The target was a PB1 domain-containing protein from the rotifer Rotaria, possibly represented here by a single domain. Its binding site lay mainly on β-strands and adjoining loops, and the binder was a nanobody (VHH).

Target sequence: MANQLDVLATIEANLQQAIQRKKPQEQIKTLKFEFDGQIRACCLSKSFTYSDLLQCIKKLFGHRILLSIDLIQCLFSRDNILRLSITNDEDLNKVLAISEINGSNKLNFLLIRKKSHIILLHLYC

Starting nanobody: QVKLEESGGGLVQAGRSLRLSCAASEHTFSGYDMGWFRQAPGKERESVAVIDSDGEFKSYADSVKGRFTISRDNAKKTLYLQMNSLKPEDTAVYYCAAIDDETGEPVSWGQGTQVTVSS

Predicted complex (target, then binder):
């Protein structure tokens, strides 16, 4: 009698624990972007593409920038020392690899209005 | 919600400096991005500067870059804005805001402090 109720309670507890453990592993990057006095954020999967990145930027800043995304340069920024321009999936994949090595789930990006010239990395690159 | 109280506003001559402070009453202050916003009469409220929750990532409006510095002290639950080389066009009510770092949207505002820059 009590053993049957204990078995049911144990099964319920194990099912709830299994449901909790079947939650997707944390596979999310928090992307933060700064532009003209704003920091905006979105979350993307760990393996997001450059197209996904551009869509996120457009969604977050399209109305406020008033310019085509083609007029904006995106730079990955780490510790105010490393700055890497992102223009395609190859560039992005290098940044994602750096993030994996460091174990970081937060990526910081600078959005800069393009002038008529390629932006050169400061001192360290 | 985070309760926010600005201080340090006032009347100041152009070319001079002013430092704003924003005190938070919540121990969860360190979990928020923080920002300074301003609103001049007849204009929409605009972002001035934002600082990440750990203080390492900052953004400034183009109009204030090189003149204003945002900082925070998470132990004191205080946000700061150092305003140097003030200009008459900096005249506005300045607001402190807590920003949800997952959405990037302001979720709490202070009451505002008036800054008036005379020529």
């Amino acid at each position: 009698m009590a053993n049957q109720l204990d078995v049911l309670a144990t099964i319920e507890a194990n099912l709830q624990q299994a449901i909790q453990r079947k939650k997707p592993q944390e596979q999310i990057k928090t992307l933060k972007f700064e532009f003209d006095g704003q920091i905006r954020a979105c979350c993307l999967s760990k393996s997001f593409t450059y197209s996904d990145l551009l869509q996120c930027i457009k969604k977050l800043f399209g109305h406020r920038i008033l310019l085509s995304i083609d007029l904006i340069q995106c730079l990955f920024s780490r510790d105010n020392i490393l700055r890497l321009s992102i223009t395609n999936d190859e560039d992005l994949n290098k940044v994602l690899a750096i993030s994996e090595i460091n174990g970081s789930n937060k990526l910081n990006f600078l959005l800069i209005r393009k002038k008529s010239h390629i932006i050169l990395l400061h001192l360290y690159c | 919600q985070v309760k926010l109280e600005e201080s340090g506003g006032g009347l100041v001559q152009a070319g001079r400096s002013l430092r704003l402070s924003c005190a938070a009453s919540e121990h969860t202050f360190s979990g928020y991005d923080m920002g300074w916003f301003r609103q001049a009469p007849g204009k929409e409220r605009e972002s001035v500067a934002v600082i990440d929750s750990d203080g390492e990532f900052k953004s400034y409006a183009d109009s204030v870059k090189g003149r204003f510095t945002i900082s925070r002290d998470n132990a004191k639950k205080t946000l700061y804005l150092q305003m140097n080389s003030l200009k008459p066009e900096d005249t506005a009510v300045y607001y402190c805001a807590a920003i949800d770092d997952e959405t990037g949207e302001p979720v709490s505002w202070g009451q505002g402090t008036q800054v008036t820059v005379s020529s």

All structures and outcomes were computed, and no affinity was measured. Residues are numbered sequentially along each chain, not by an antibody scheme. Every edit was made to the binder, starting from the parent sequence, meaning the best design so far.

## Design 1

Asp33 in CDR1, which formed a salt bridge with target Lys32, was changed to Lys. With this edit, the target was predicted to be held far more weakly. No reliable pose emerged, plausibly because attraction had become repulsion between two lysines. The edit was dropped.

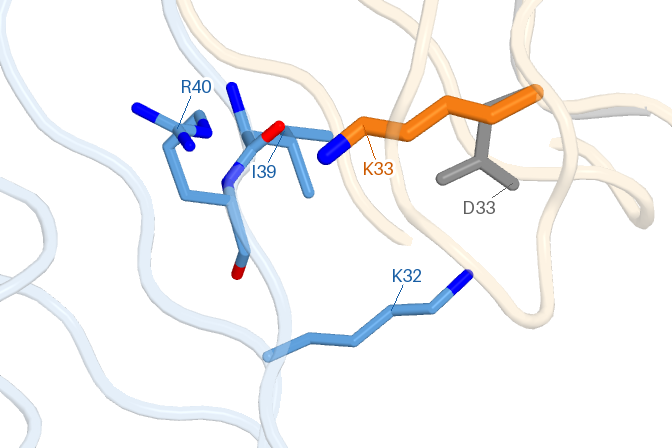
Asp33 to Lys near target Lys32, Ile39 and Arg40, with the old side chain gray, the new one orange and target residues blue. The close-ups each come from a single predicted structure, whose polar contacts are dashed; the discussion ignores those that don't recur across predictions.

## Design 2

Ser59 to Thr in CDR2 accompanied Asp101 to Trp in CDR3. Ser59 had hydrogen-bonded to target Glu34 and to the backbone of target Gly37 and Gln38; Asp101 had grazed target Lys32 and Ala41. Once both edits were made, the modelled interaction was severely undermined, and neither was kept. Added bulk at either position may have prevented a defined fit.

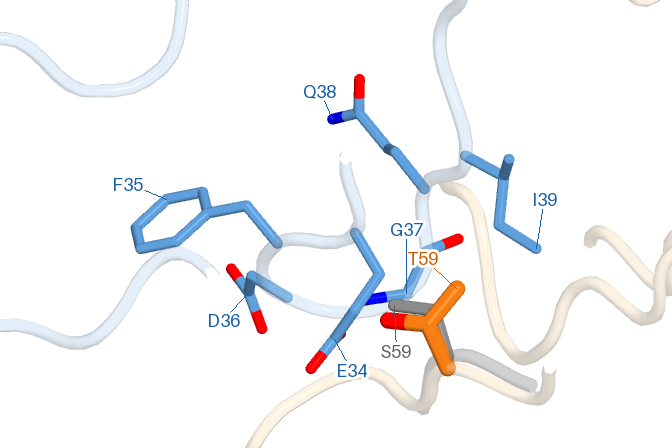
Ser59 to Thr beside target residues Glu34 through Ile39.

## Design 3

Phe57 to Leu in CDR2 was paired with Thr103 to Trp in CDR3. Phe57 had rested against target Lys32, Glu34, Ile39, Asn108 and Leu110, while Thr103 had skimmed target Arg40 and Ala41. On this prediction, the pair made binding far weaker and was discarded. No dependable structure showed which edit was responsible.

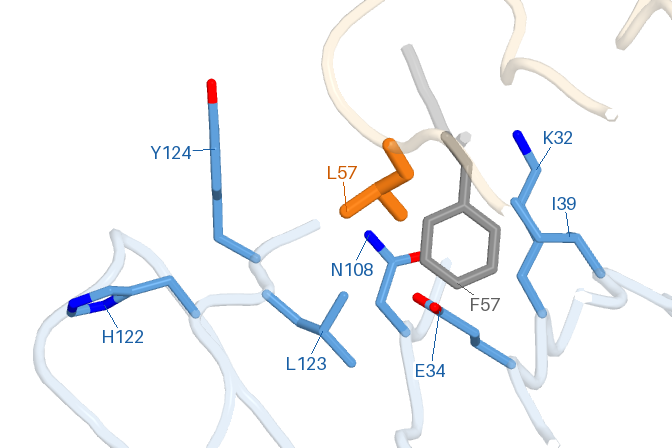
Phe57 to Leu with target Lys32, Glu34, Ile39 and Asn108.

## Design 4

Ile51 to Thr and Asp101 to Ile altered residues in marginal contact, the first with target Ile39 and the second with target Lys32 and Ala41. The expected hold on the target was far weaker, so the parent sequence stood. Such slight contacts did not explain the result.

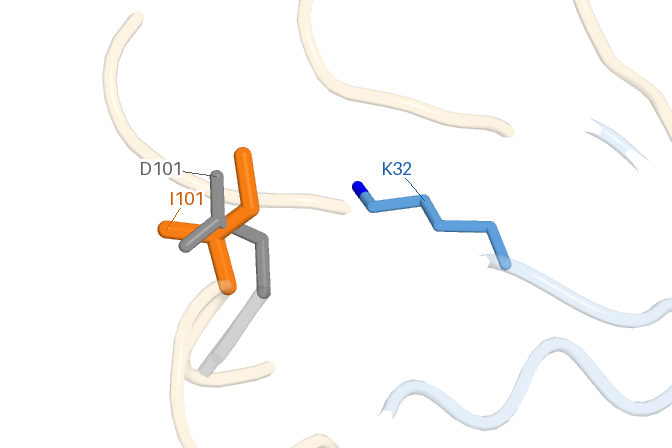
Asp101 to Ile near target Lys32.

## Design 5

Phe57 to Arg replaced the ring lying between target Lys32, Ile39 and their neighbors, while Asp101 to Met replaced an acid near target Lys32. Together they greatly undermined the predicted interaction and were dropped. The binder's placement became uncertain, perhaps because a more positive surface suited the target's lysines poorly.

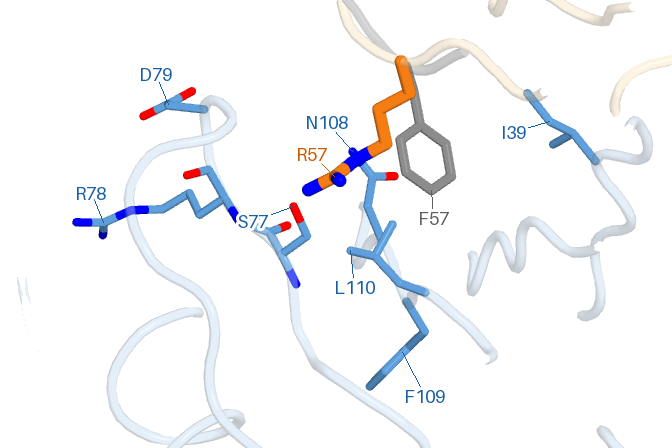
Phe57 to Arg with target Ile39, Arg78, Asn108 and Leu110.

## Design 6

Asp52 to Ala was combined with Glu102 to Tyr. Asp52 had leaned on target Lys32 and formed a salt bridge with target Lys106; Glu102 had scarcely reached target Ala41. Computed binding was far weaker, and neither edit was retained. Losing the salt bridge was a plausible cause, though the tyrosine could have contributed.

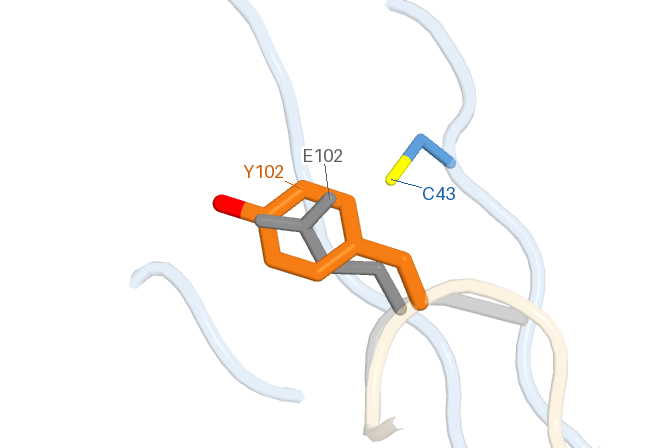
Glu102 to Tyr near target Cys43.

## Design 7

Phe57 to Leu was made alone, replacing the ring that contacted target Lys32, Glu34, Ile39, Asn108 and Leu110. The target was predicted to be held more tightly, and this design became the parent sequence.

Leu57 kept all those contacts except the one with target Leu110. Binder Asp101 also gained a salt bridge with target Lys32 and a backbone-to-backbone hydrogen bond with target Ala41. The smaller hydrophobic side chain may have let CDR3 settle closer. Design 3 differed from this one only by Trp103, which implicated the tryptophan in that design's outcome.

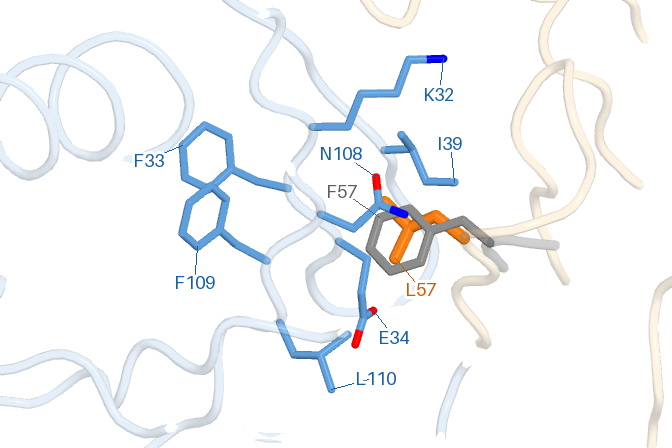
Phe57 to Leu among target Lys32, Glu34, Ile39, Asn108 and Leu110.

## Design 8

Asp33 to Tyr replaced a salt-bridge partner of target Lys32, and Leu57 to Phe restored the ring beside target Ile39. After these edits, the modelled interaction was severely weakened, and both were rejected. This design amounted to the starting nanobody plus Tyr33, yet it lacked a credible pose, suggesting again that position 33 needed its acid.

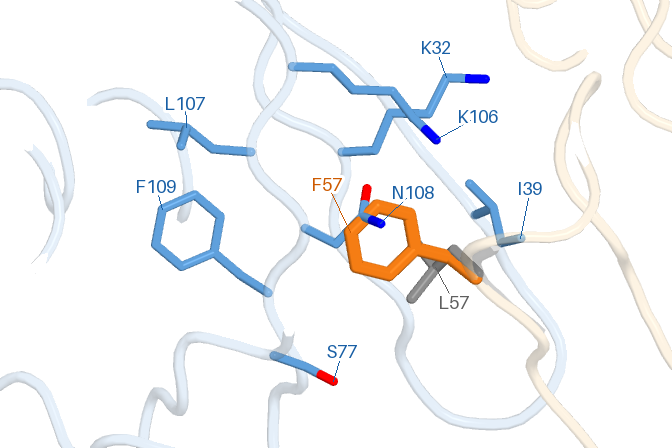
Leu57 to Phe with target Lys32, Ile39, Lys106 and Asn108.

## Design 9

Asp101 to Ser and Thr103 to Ala shortened two CDR3 side chains. Asp101 had engaged target Lys32 and Ala41, and the Thr103 backbone had hydrogen-bonded to target Arg40. On this prediction, the pair made binding stronger, and both edits were carried forward.

Ser101 gave up the salt bridge but kept the backbone bond to target Ala41. It also hydrogen-bonded to the backbone of target Ile39 and lay against target Arg40, bonding to it through its own backbone. Ala103 only brushed that arginine. Elsewhere, binder Glu102 met target Ala41 and binder Glu56 hydrogen-bonded to target Asn108, while binder Tyr60 lost its backbone bond to target Gly37. Smaller residues probably let the loop fit more closely along the strand, although neither edit was tested alone.

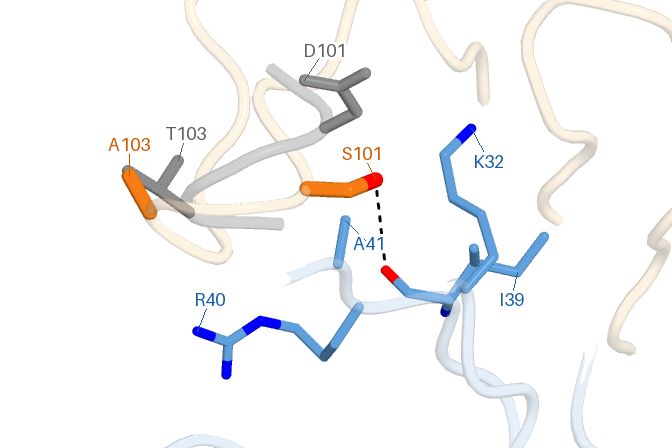
Asp101 to Ser and Thr103 to Ala with target Lys32, Ile39, Arg40 and Ala41.

## Design 10

Val50 to Thr came with Lys58 to Val. Val50 had sat against target Gln38 and Ile39, whereas Lys58 had lightly touched target Glu34 and Ile39. The predicted grip on the target was far looser, and the edits were dropped. A hydroxyl may have suited the Ile39 contact poorly, but the effects were not separated.

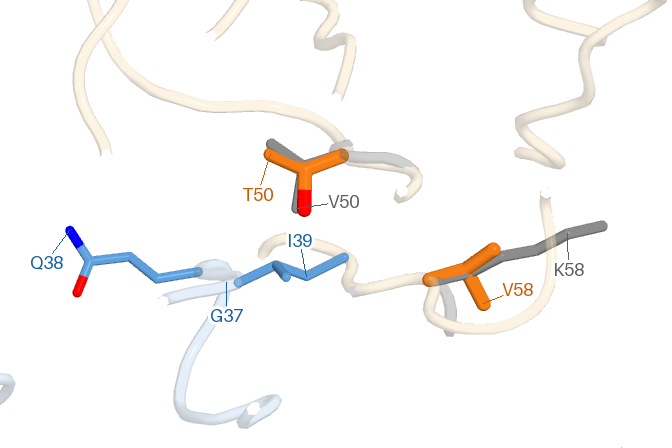
Val50 to Thr and Lys58 to Val with target Gly37, Gln38 and Ile39.

## Design 11

Ser101, which bonded along target Ile39, Arg40 and Ala41, was changed to Glu. Once this edit was made, the computed interaction was weakened, so serine stayed.

Glu101 formed a salt bridge with target Lys32 in place of the strand contacts. Binder Glu102 lost its contacts with target Arg40 and Ala41, although binder Tyr60 regained its bond to target Gly37. A close fit along the strand appeared to be worth more here than another charge pair.

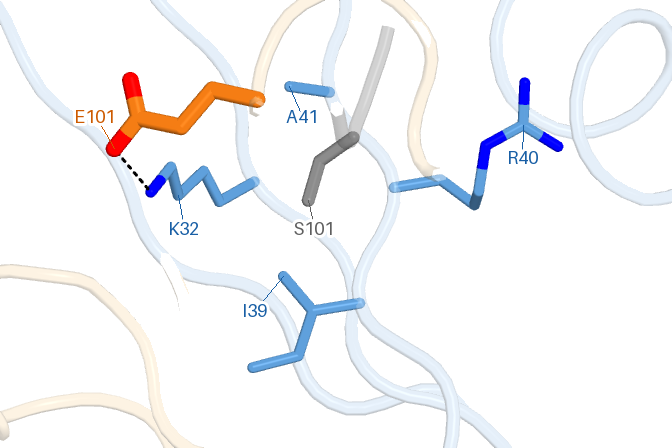
Ser101 to Glu with target Lys32, Ile39, Arg40 and Ala41.

## Design 12

Val50 to Arg altered the contact with target Gln38 and Ile39, and Ser59 to His replaced a hydrogen-bond partner of target Glu34, Gly37 and Gln38. Predicted binding was far weaker, and the parent sequence remained. Either larger side chain may have crowded this closely fitted region.

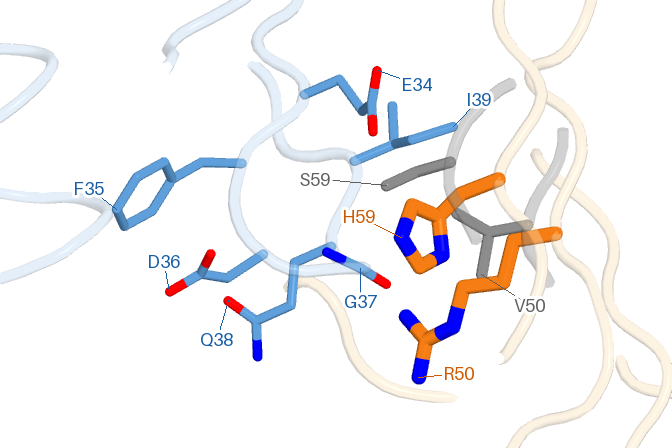
Ser59 to His and Val50 to Arg beside target residues Glu34 through Ile39.

## Design 13

Ser53 to Asp and Asp54 to Asn moved a negative charge one position along CDR2. Ser53 had hardly touched target Lys32, and Asp54 had formed a salt bridge with target Lys106. With both edits, the target was expected to be held more tightly, and they entered the parent sequence.

Asp53 formed salt bridges with both lysines. Asn54 hydrogen-bonded to target Lys106 and, through its backbone, to target Arg78, against which binder Glu56 now rested. The pair probably placed the charge better while preserving a polar contact at position 54.

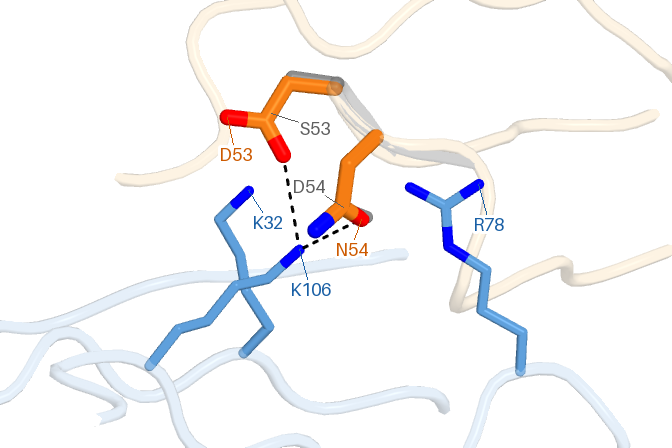
Ser53 to Asp and Asp54 to Asn with target Lys32, Arg78 and Lys106.

## Design 14

Asp52 to Asn and Asp53 to Tyr replaced two acids paired with target Lys106, the second also with target Lys32. These edits sharply undermined the modelled interaction and were discarded. Neutralizing the acidic cluster was a likely cause, possibly compounded by the tyrosine's bulk.

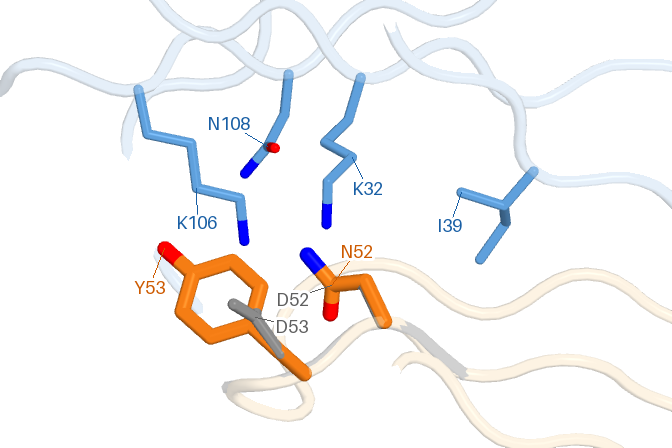
Asp52 to Asn and Asp53 to Tyr with target Lys32, Ile39, Lys106 and Asn108.

## Design 15

Asp52, a salt-bridge partner of target Lys106, was changed to Met. On this prediction, the single edit made binding far weaker, and it was rejected. No trustworthy pose remained, suggesting that neighboring acids could not stand in for a short, charged residue here.

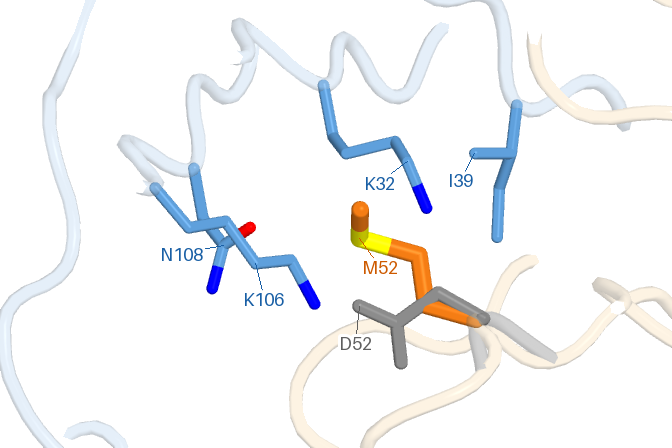
Asp52 to Met with target Lys32, Ile39, Lys106 and Asn108.

## Design 16

Val50 to Gly changed the residue against target Gln38 and Ile39, while Asp52 to Tyr changed a partner of target Lys106. The target was predicted to be held far more weakly, and neither edit was kept. Lost packing, lost charge or both could have been responsible.

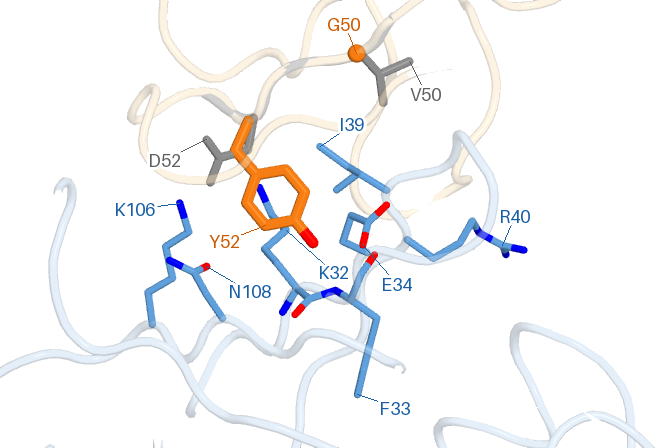
Val50 to Gly and Asp52 to Tyr with target Lys32, Ile39 and Lys106.

## Design 17

Glu56 was changed to Gln. It had contacted target Arg78, formed a salt bridge with target Lys106 and hydrogen-bonded to target Asn108. Once the edit was made, the computed interaction was severely undermined, so glutamate stayed.

Gln56 had no consistent contact, and the binder shifted. Binder Val50 and Leu57 lost their respective contacts with target Gln38 and Glu34, and binder Asp62 lost its salt bridge with target Arg113. Because glutamine is about the size of glutamate, the charge probably anchored the pose.

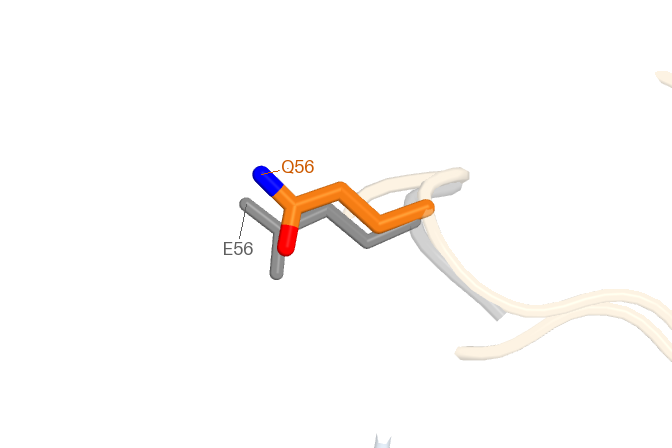
Close-up of Glu56 to Gln in the binder.

## Design 18

Val50 to Trp and Asp52 to Thr replaced, respectively, the residue against target Gln38 and Ile39 and an acid paired with target Lys106. Predicted binding was far weaker, and both were dropped. Crowding by tryptophan or loss of the salt bridge may have left the pose unresolved.

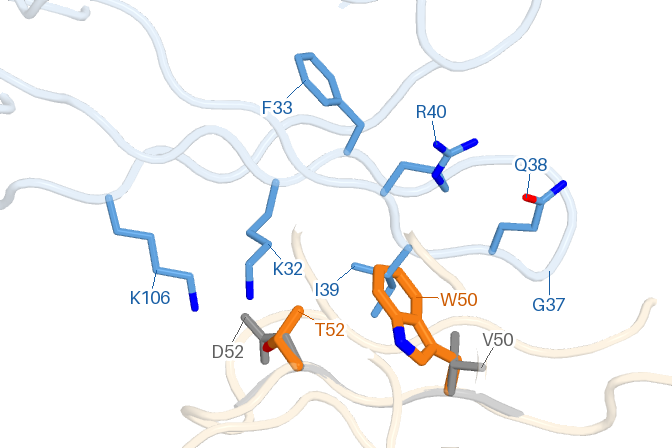
Val50 to Trp and Asp52 to Thr with target Lys32, Gln38, Ile39 and Lys106.

## What the predictions favored

Design 13 was the best overall, with a confidently modelled interface and far stronger predicted binding than the starting nanobody. It carried Ser53 to Asp, Asp54 to Asn, Phe57 to Leu, Asp101 to Ser and Thr103 to Ala.

Final nanobody: QVKLEESGGGLVQAGRSLRLSCAASEHTFSGYDMGWFRQAPGKERESVAVIDDNGELKSYADSVKGRFTISRDNAKKTLYLQMNSLKPEDTAVYYCAAIDSEAGEPVSWGQGTQVTVSS

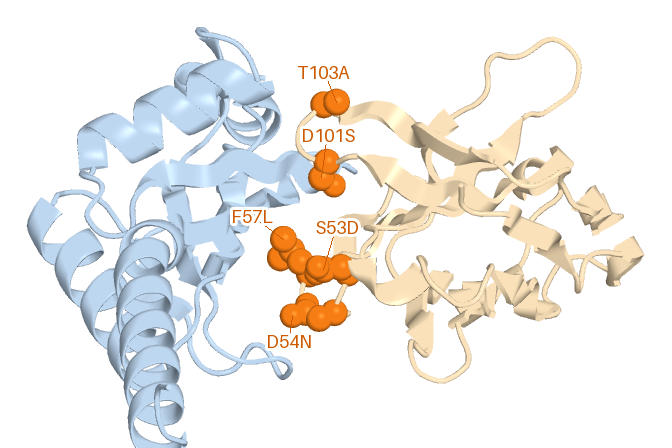
The final complex, with the target pale blue, the binder pale orange and side chains that differ from the start as orange spheres.

The predictions favored acids at binder positions 33, 52, 53 and 56, facing target Lys32 and Lys106, with polar Asn54 alongside. They favored medium-sized hydrophobic residues, Val50 and Leu57, against target Ile39. Small hydrogen-bonding residues, Ser59 and Ser101, fitted the target backbone from Gly37 to Ala41, although positions 50 and 59 were never edited alone. The changes to avoid were neutralizing or reversing those acids, placing tryptophan at position 103, and trading the strand contacts of position 101 for a salt bridge.